Student: The target is a DUF4258 domain-containing protein from Haloferax: MAVEPPPAEFTAYEPTRHVIQHAKGLSKGPNRHVDADLLRECIESGAARKVNRGMWRFEKEIAGVEFAVVVSSDSNEIITAFPTVVNRAEAEHIGYWADDELDDLEAAQEYHEQKPREY

The starting minibinder is: PSEEFIREEREFEEDKERLVEEFRRALERGEDPKDVKILFLAKLDSLIIFFFFFVRAYVRRLQ

Folding the sequences together gives this model.
């Protein structure tokens, strides 16, 4: 509680190299699920949660998929972003995500769920 | 494998090597091992996830 929450402004952060590649849209579709608009939405309107002394995450549901964006509060870097929950039925009903995007998001969510949660 | 795939795989491996060195140097500086471990895992998972998406997109183009 003594540590202030990190900035809720997307422009306060520098992405890591891989996040930069996604945010710049280096792919023609599959990388949309980690683009700059998603990162901004999570950081600026998501719920902030402290991971440890120097690390925070922002959580936001976007069209049936909950994401976490993890930042370093020591260096103001965006470390990673990944889906934490994919509600497939809701996401299909909304229709924002394509089926192949949902397949990728479910695979990424499963990868993170199979690991001990440290962040 | 295409030139694109070879380049991306090399960059992925180079990024992992830089991350391991960053981790080692943080421990040498006396940073808290628990905090260093969590940051390392977050960065490593970032590399794996983004490379995973690249491989899936690449394989789809072959089909």
């Amino acid at each position: 509680m003594a540590v202030e929450p990190p900035p809720a402004e997307f422009t306060a952060y520098e992405p890591t190299r891989h996040v930069i590649q996604h945010a710049k849209g280096l792919s023609k579709g599959p990388n949309r699920h980690v683009d700059a608009d998603l990162l901004r939405e999570c950081i600026e309107s998501g719920a902030a949660r402290k991971v440890n002394r120097g690390m925070w995450r922002f959580e936001k549901e976007i069209a049936g998929v909950e994401f976490a964006v993890v930042v370093s509060s020591d260096s103001n870097e965006i470390i990673t972003a990944f889906p934490t929950v994919v509600n497939r039925a809701e996401a299909e009903h909304i229709g924002y995500w394509a089926d192949d995007e949902l397949d990728d998001l479910e695979a990424a969510q499963e990868y993170h769920e199979q690991k001990p949660r440290e962040y | 494998p295409s030139e694109e795939f070879i380049r991306e795989e090399r960059e992925f491996e180079e990024d992992k090597e830089r991350l391991v060195e960053e981790f080692r140097r943080a421990l040498e500086r006396g940073e808290d091992p628990k905090d260093v471990k969590i940051l390392f895992l977050a960065k490593l998972d970032s590399l794996i996830i983004f490379f995973f998406f690249f491989v899936r997109a690449y394989v789809r183009r072959l089909q």

Tutor: Every structure and change in binding discussed here is predicted, not measured.

Student: Is the first trial on the binder, Asp15Lys + Leu41Tyr + Arg56Lys, harmful or helpful?

Tutor: Very harmful, by prediction. In the starting design, our template, Asp15 and Arg56 form salt bridges with target Arg17 and Asp104 respectively, while Leu41 rests against target Glu118. The variant cannot be placed reliably. Lys15 might repel the target's arginine, but no single edit can be blamed.

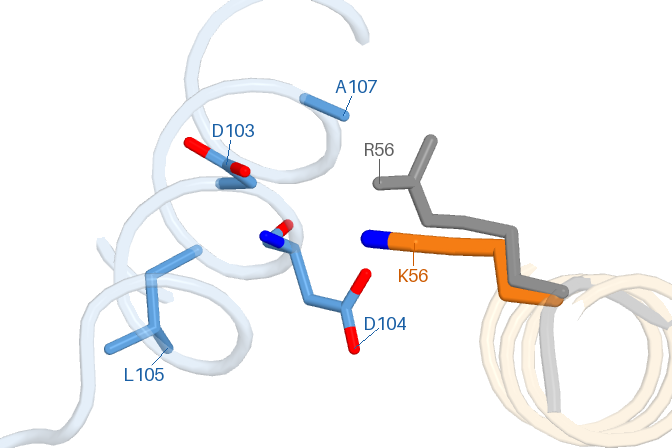
Arg56Lys overlaid on the template's pose near target Asp104 and Ala107, with the old side chain gray, the new one orange and target residues blue. In every panel, a dashed line is a polar contact in that particular model; the description keeps to bonds found in a majority of the models.

Student: Does Arg56Glu leave binding better or worse than the template's?

Tutor: Far worse, as modelled, with no dependable binding arrangement. Glutamate probably turns the attraction to target Asp104 into repulsion.

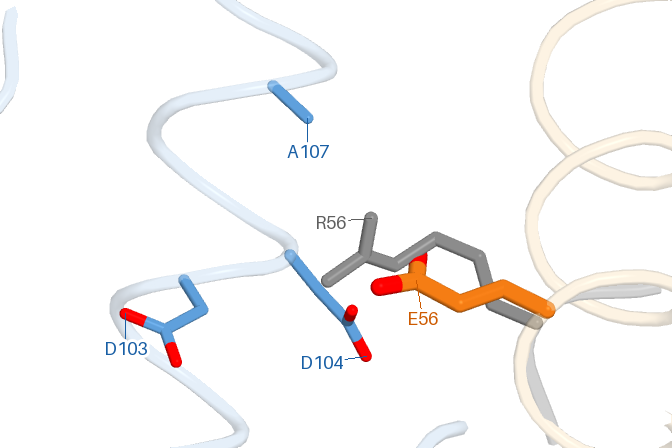
Arg56Glu overlaid on the template's pose near target Asp103, Asp104 and Ala107.

Student: Classify Glu11Gln + Asp15Tyr + Asp45Phe for affinity: enhancing, neutral or detrimental?

Tutor: Strongly detrimental in the prediction, which leaves the binder's position uncertain. The edits remove two acids paired with target Arg17, along with Asp45, which hydrogen-bonds to target Tyr111 and Tyr119 and pairs with target Lys115. Any of these losses could matter.

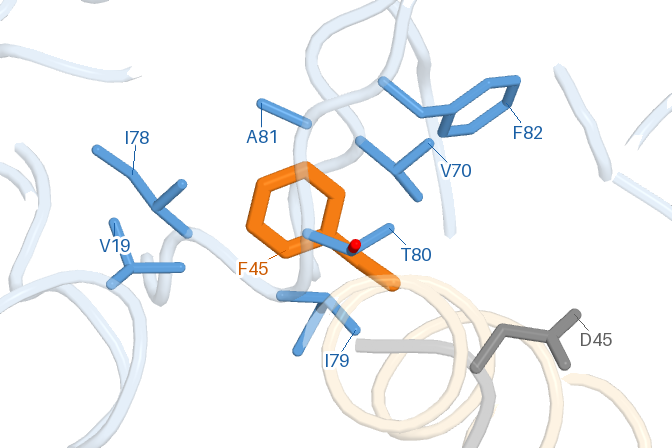
Asp45Phe overlaid on the template's pose, with target Ile79, Thr80 and Phe82.

Student: Does Ile49Met help or harm?

Tutor: It is predicted to help, and this variant becomes the template. Isoleucine lies against target Tyr111 and His112, whereas the flexible methionine reaches target Phe82 and Ala108. Meanwhile, binder Glu11 loses its salt bridge to target Arg17, and binder Ser46 its hydrogen bond to the backbone of target Ile79. The new nonpolar packing may outweigh those losses.

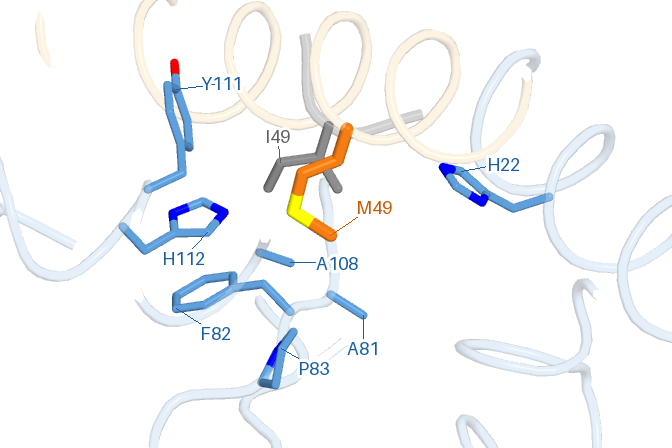
Ile49Met beside target Phe82, Ala108, Tyr111 and His112.

Student: Is binding better or worse with Met49Ile + Phe50Tyr + Phe52Met?

Tutor: Better, as computed, so all three enter the template. The restored Ile49 meets target His22, Ala108, Tyr111 and His112. Tyr50 keeps phenylalanine's contacts with target Gln21 and His22, and Met52 extends the contact with target Ala107 to Ala108. A flexible chain may suit those small alanines, but the credit cannot be divided.

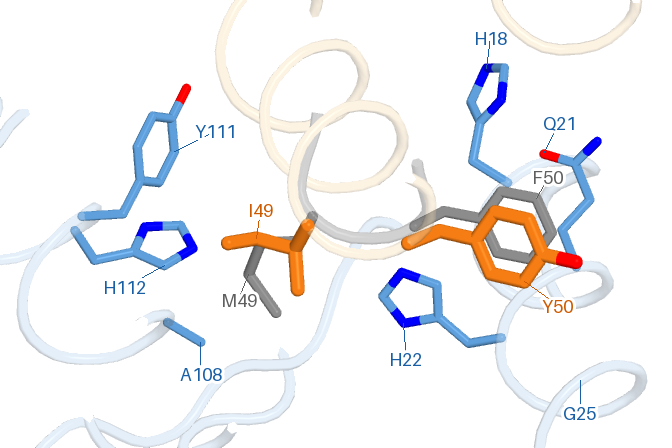
Met49Ile and Phe50Tyr among target Gln21, His22, Ala108 and Tyr111.

Student: Is Ile49Leu enhancing, neutral or detrimental?

Tutor: Neutral for predicted affinity, so Ile49 stays. Leucine touches the same target residues, suggesting that either branched hydrocarbon fills this space.

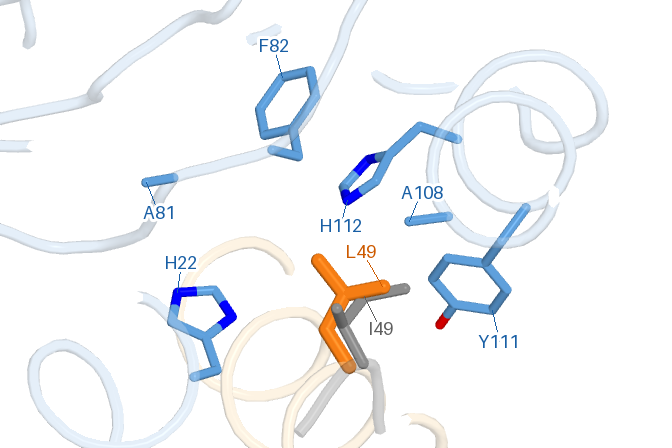
Ile49Leu beside target His22, Ala108, Tyr111 and His112.

Student: Is Leu41Gln harmful or helpful?

Tutor: Helpful, the prediction suggests, and Gln41 joins the template. Leucine only grazes target Glu118 and Tyr119, and glutamine only grazes target Arg117 and Tyr119. Elsewhere, binder Asp45 switches its salt bridge from target Lys115 to Arg117, binder Lys43 gains contact with target Ile79, and binder Asp35 loses its bridge to target Arg53. A polar residue may suit this charged loop, though its own contacts explain little.

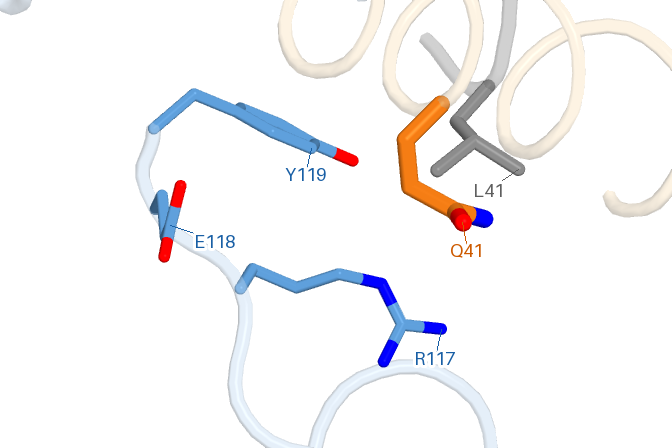
Leu41Gln near target Arg117, Glu118 and Tyr119.

Student: Tell me whether Tyr50Thr makes binding better or worse.

Tutor: Neither; predicted binding is about equal, and Tyr50 stays. Threonine gives up target Gln21 but still touches target His22 and adds a hydrogen bond to it, perhaps compensating for the missing ring.

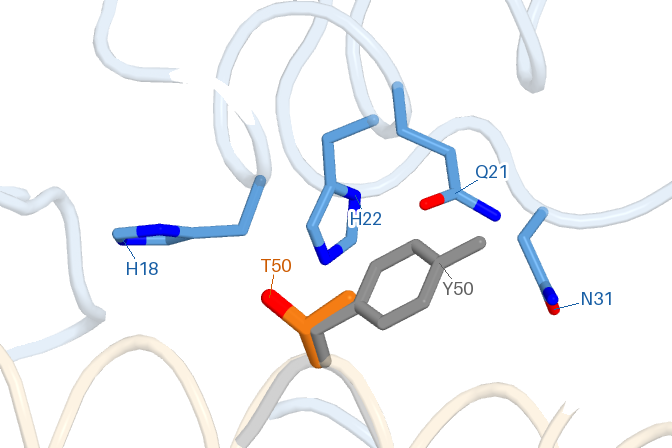
Tyr50Thr beside target His18, Gln21 and His22.

Student: How would you classify Asp45Gly?

Tutor: Strongly detrimental to predicted affinity, with no trustworthy pose. Glycine cannot supply aspartate's hydrogen bonds to target Tyr111 and Tyr119 or its salt bridge to target Arg117. It may also loosen the binder's helix.

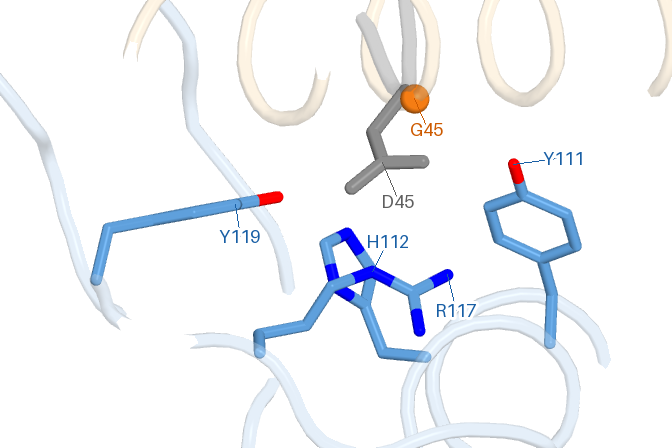
Asp45Gly overlaid on the template's pose near target Tyr111, Arg117 and Tyr119.

Student: Does Arg61Leu harm or help?

Tutor: Neither, by prediction, so the template stands. Arginine merely brushes target Pro30, and leucine makes no lasting contact, so little seems at stake here.

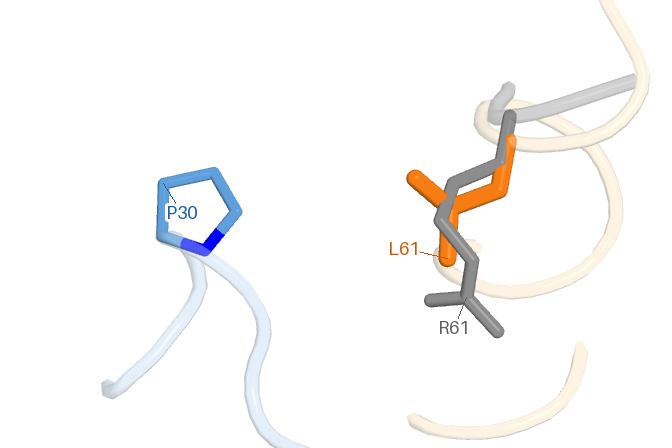
Arg61Leu near target Pro30.

Student: Does Leu39Met + Lys43Ser + Phe53Tyr bind better or worse than the template?

Tutor: Far worse in the model, and the binder shifts. Position 39 loses target Met55 and Ile79, while position 43 trades target Ile79 for a glancing touch on Gln21. Phe53 nestles among target His22, His33, Asp104 and Ala108, but tyrosine scarcely reaches Asp104. Lost packing probably matters, though no edit is isolated.

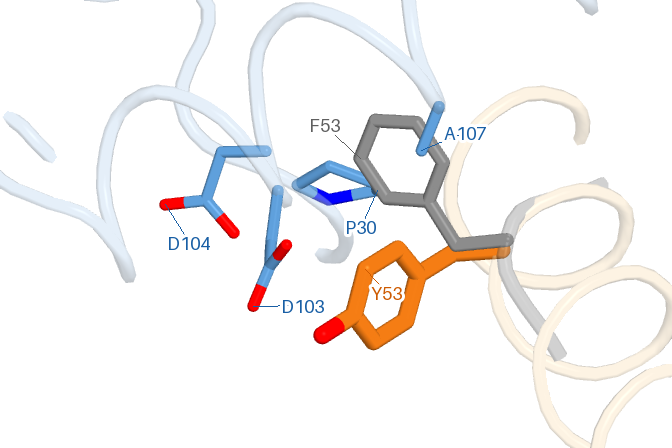
Phe53Tyr near target Asp104 and Ala107, with the template overlaid on the new pose.

Student: Is Ser46Trp enhancing, neutral or detrimental?

Tutor: Severely detrimental, as computed. Serine fits against target His18 and Thr80, while the variant finds no convincing placement. The bulky indole probably lacks room.

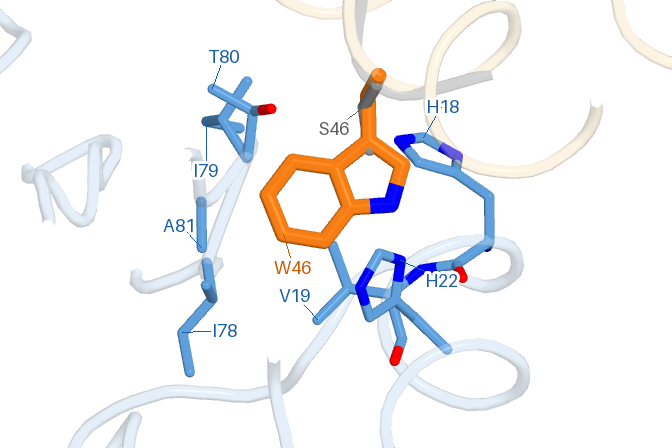
Ser46Trp overlaid on the template's pose near target His18, Ile79 and Thr80.

Student: Is Ala42Thr helpful or harmful?

Tutor: Very harmful, the model indicates, and the complex becomes uncertain. Alanine's methyl group sits against target Tyr119. Branched threonine may crowd that ring, and it is also less suited to a helix.

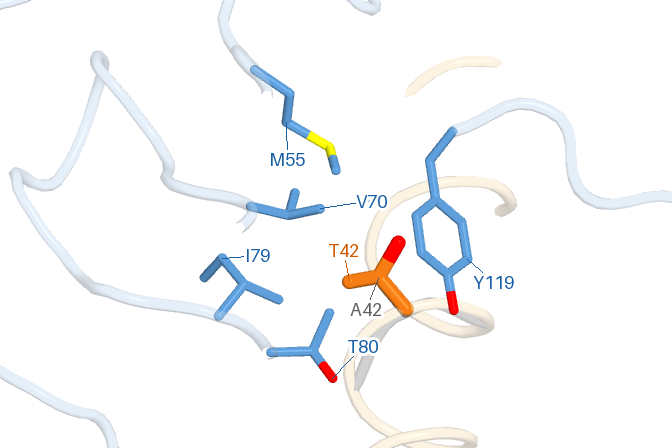
Ala42Thr overlaid on the template's pose near target Met55, Ile79 and Tyr119.

Student: Is binding better or worse with Glu11Met?

Tutor: Neither; it is predicted to be about equal, so Glu11 stays. In this template glutamate only skims target Gln21, and methionine only skims target Arg17 and Gln21. Neither appears to contribute much.

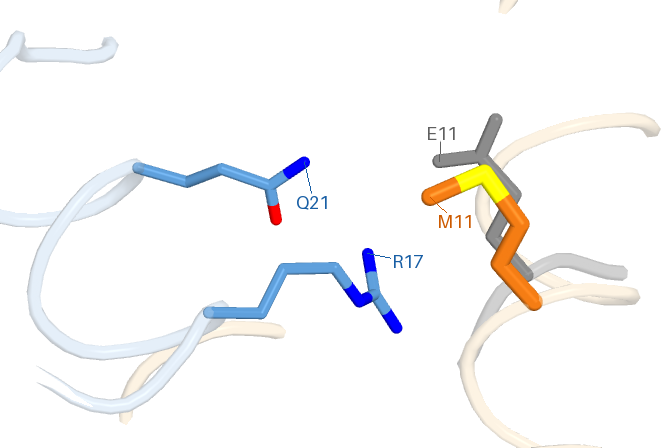
Glu11Met near target Arg17 and Gln21.

Student: Classify the effect of Arg56Met on affinity.

Tutor: Detrimental, as predicted. Methionine preserves the packing against target Asp104 and Ala107 but cannot form the salt bridge, which suggests the charge itself matters.

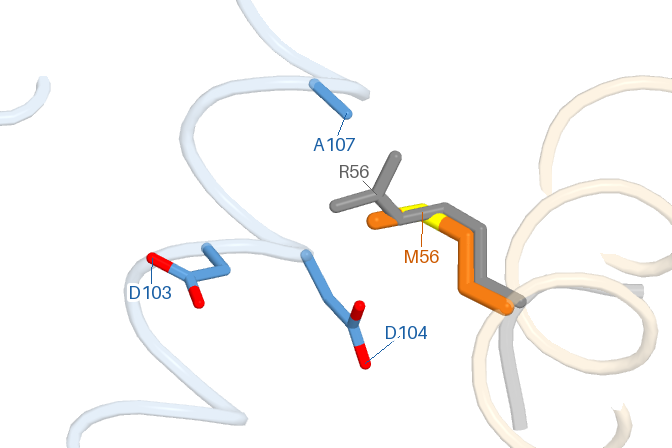
Arg56Met beside target Asp103, Asp104 and Ala107.

Student: Does Met52Leu help or harm?

Tutor: Neither, as modelled, and Met52 stays. Both nonpolar chains cover target Ala107 and Ala108. Binder Asp15 and Tyr50 gain contacts with target His18, without evident benefit.

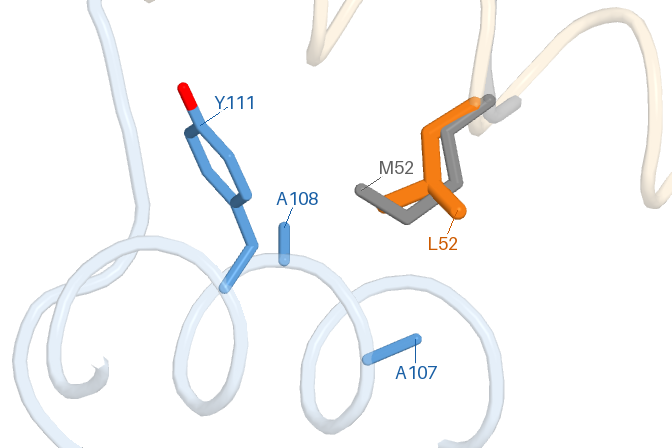
Met52Leu beside target Ala107, Ala108 and Tyr111.

Student: Tell me whether Arg56Ser leaves binding better or worse.

Tutor: Far worse, by prediction. Serine loses both the salt bridge to target Asp104 and the packing that methionine retains, and binder Met52 parts from target Ala108. Reach and charge both seem to count.

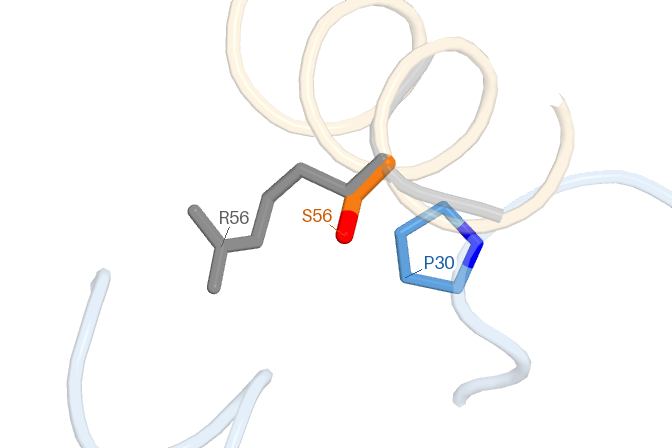
Arg56Ser with target Pro30, the template overlaid on the new pose.

Student: Is Ala57Ile enhancing, neutral or detrimental?

Tutor: Neutral for computed affinity, so Ala57 stays. Alanine has no consistent partner, whereas isoleucine reaches target Asn31 and His33. The contacts do not explain why this brings no gain.

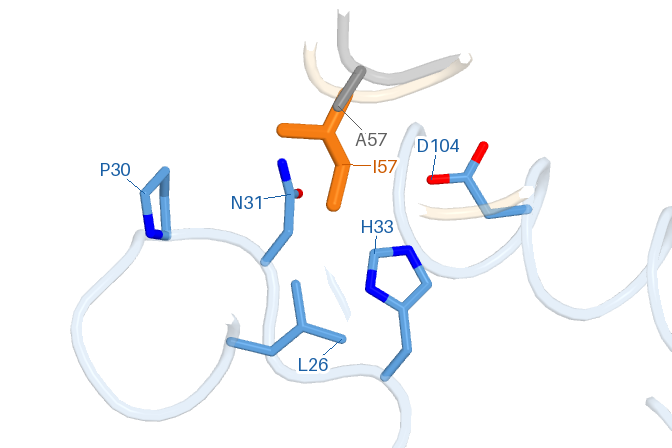
Ala57Ile near target Pro30, Asn31 and His33.

Student: Is Arg60Gln harmful or helpful?

Tutor: Harmful, the prediction suggests. Arginine forms salt bridges with target Asp100 and Asp104, while neutral glutamine hardly reaches the former. This acidic stretch of helix seems to favor a positive partner.

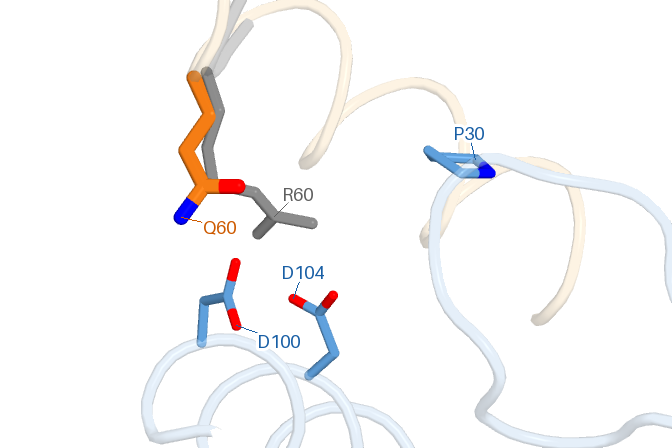
Arg60Gln near target Asp100 and Asp104.

Student: Which design ranks best overall?

Tutor: The one carrying Leu41Gln + Phe50Tyr + Phe52Met, which has a confidently modelled interface and is predicted to bind far better than the start: PSEEFIREEREFEEDKERLVEEFRRALERGEDPKDVKILFQAKLDSLIIYFMFFVRAYVRRLQ

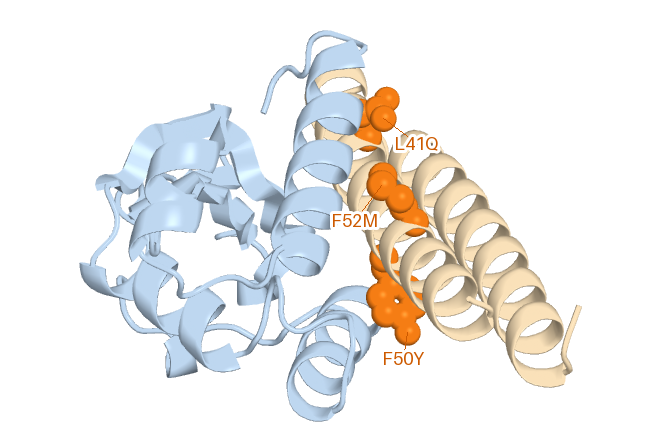
The final complex, with the target pale blue, the binder pale orange and side chains that differ from the start as orange spheres.

Student: What does this target want from a binder?

Tutor: The predictions favor an interface carried by the binder's second helix. It needs Asp45 to engage target Tyr111, Tyr119 and Arg117, and long, positive side chains, Arg56 and Arg60, facing the target's Asp100 and Asp104 patch. Small residues suit binder positions 42 and 46, while nonpolar chains suit 49 and 52, where leucine also serves. Position 50 accepts tyrosine or threonine, and 41 favors glutamine over leucine. Binder Asp15, Leu39 and Phe53 look worth keeping, though that evidence comes from combined edits.

The predictions argue against removing the charge at binder positions 45, 56 or 60, reversing it at 56, or adding bulk at 42 or 46. The edits at the fringe, at 11, 57 and 61, offer no predicted gain.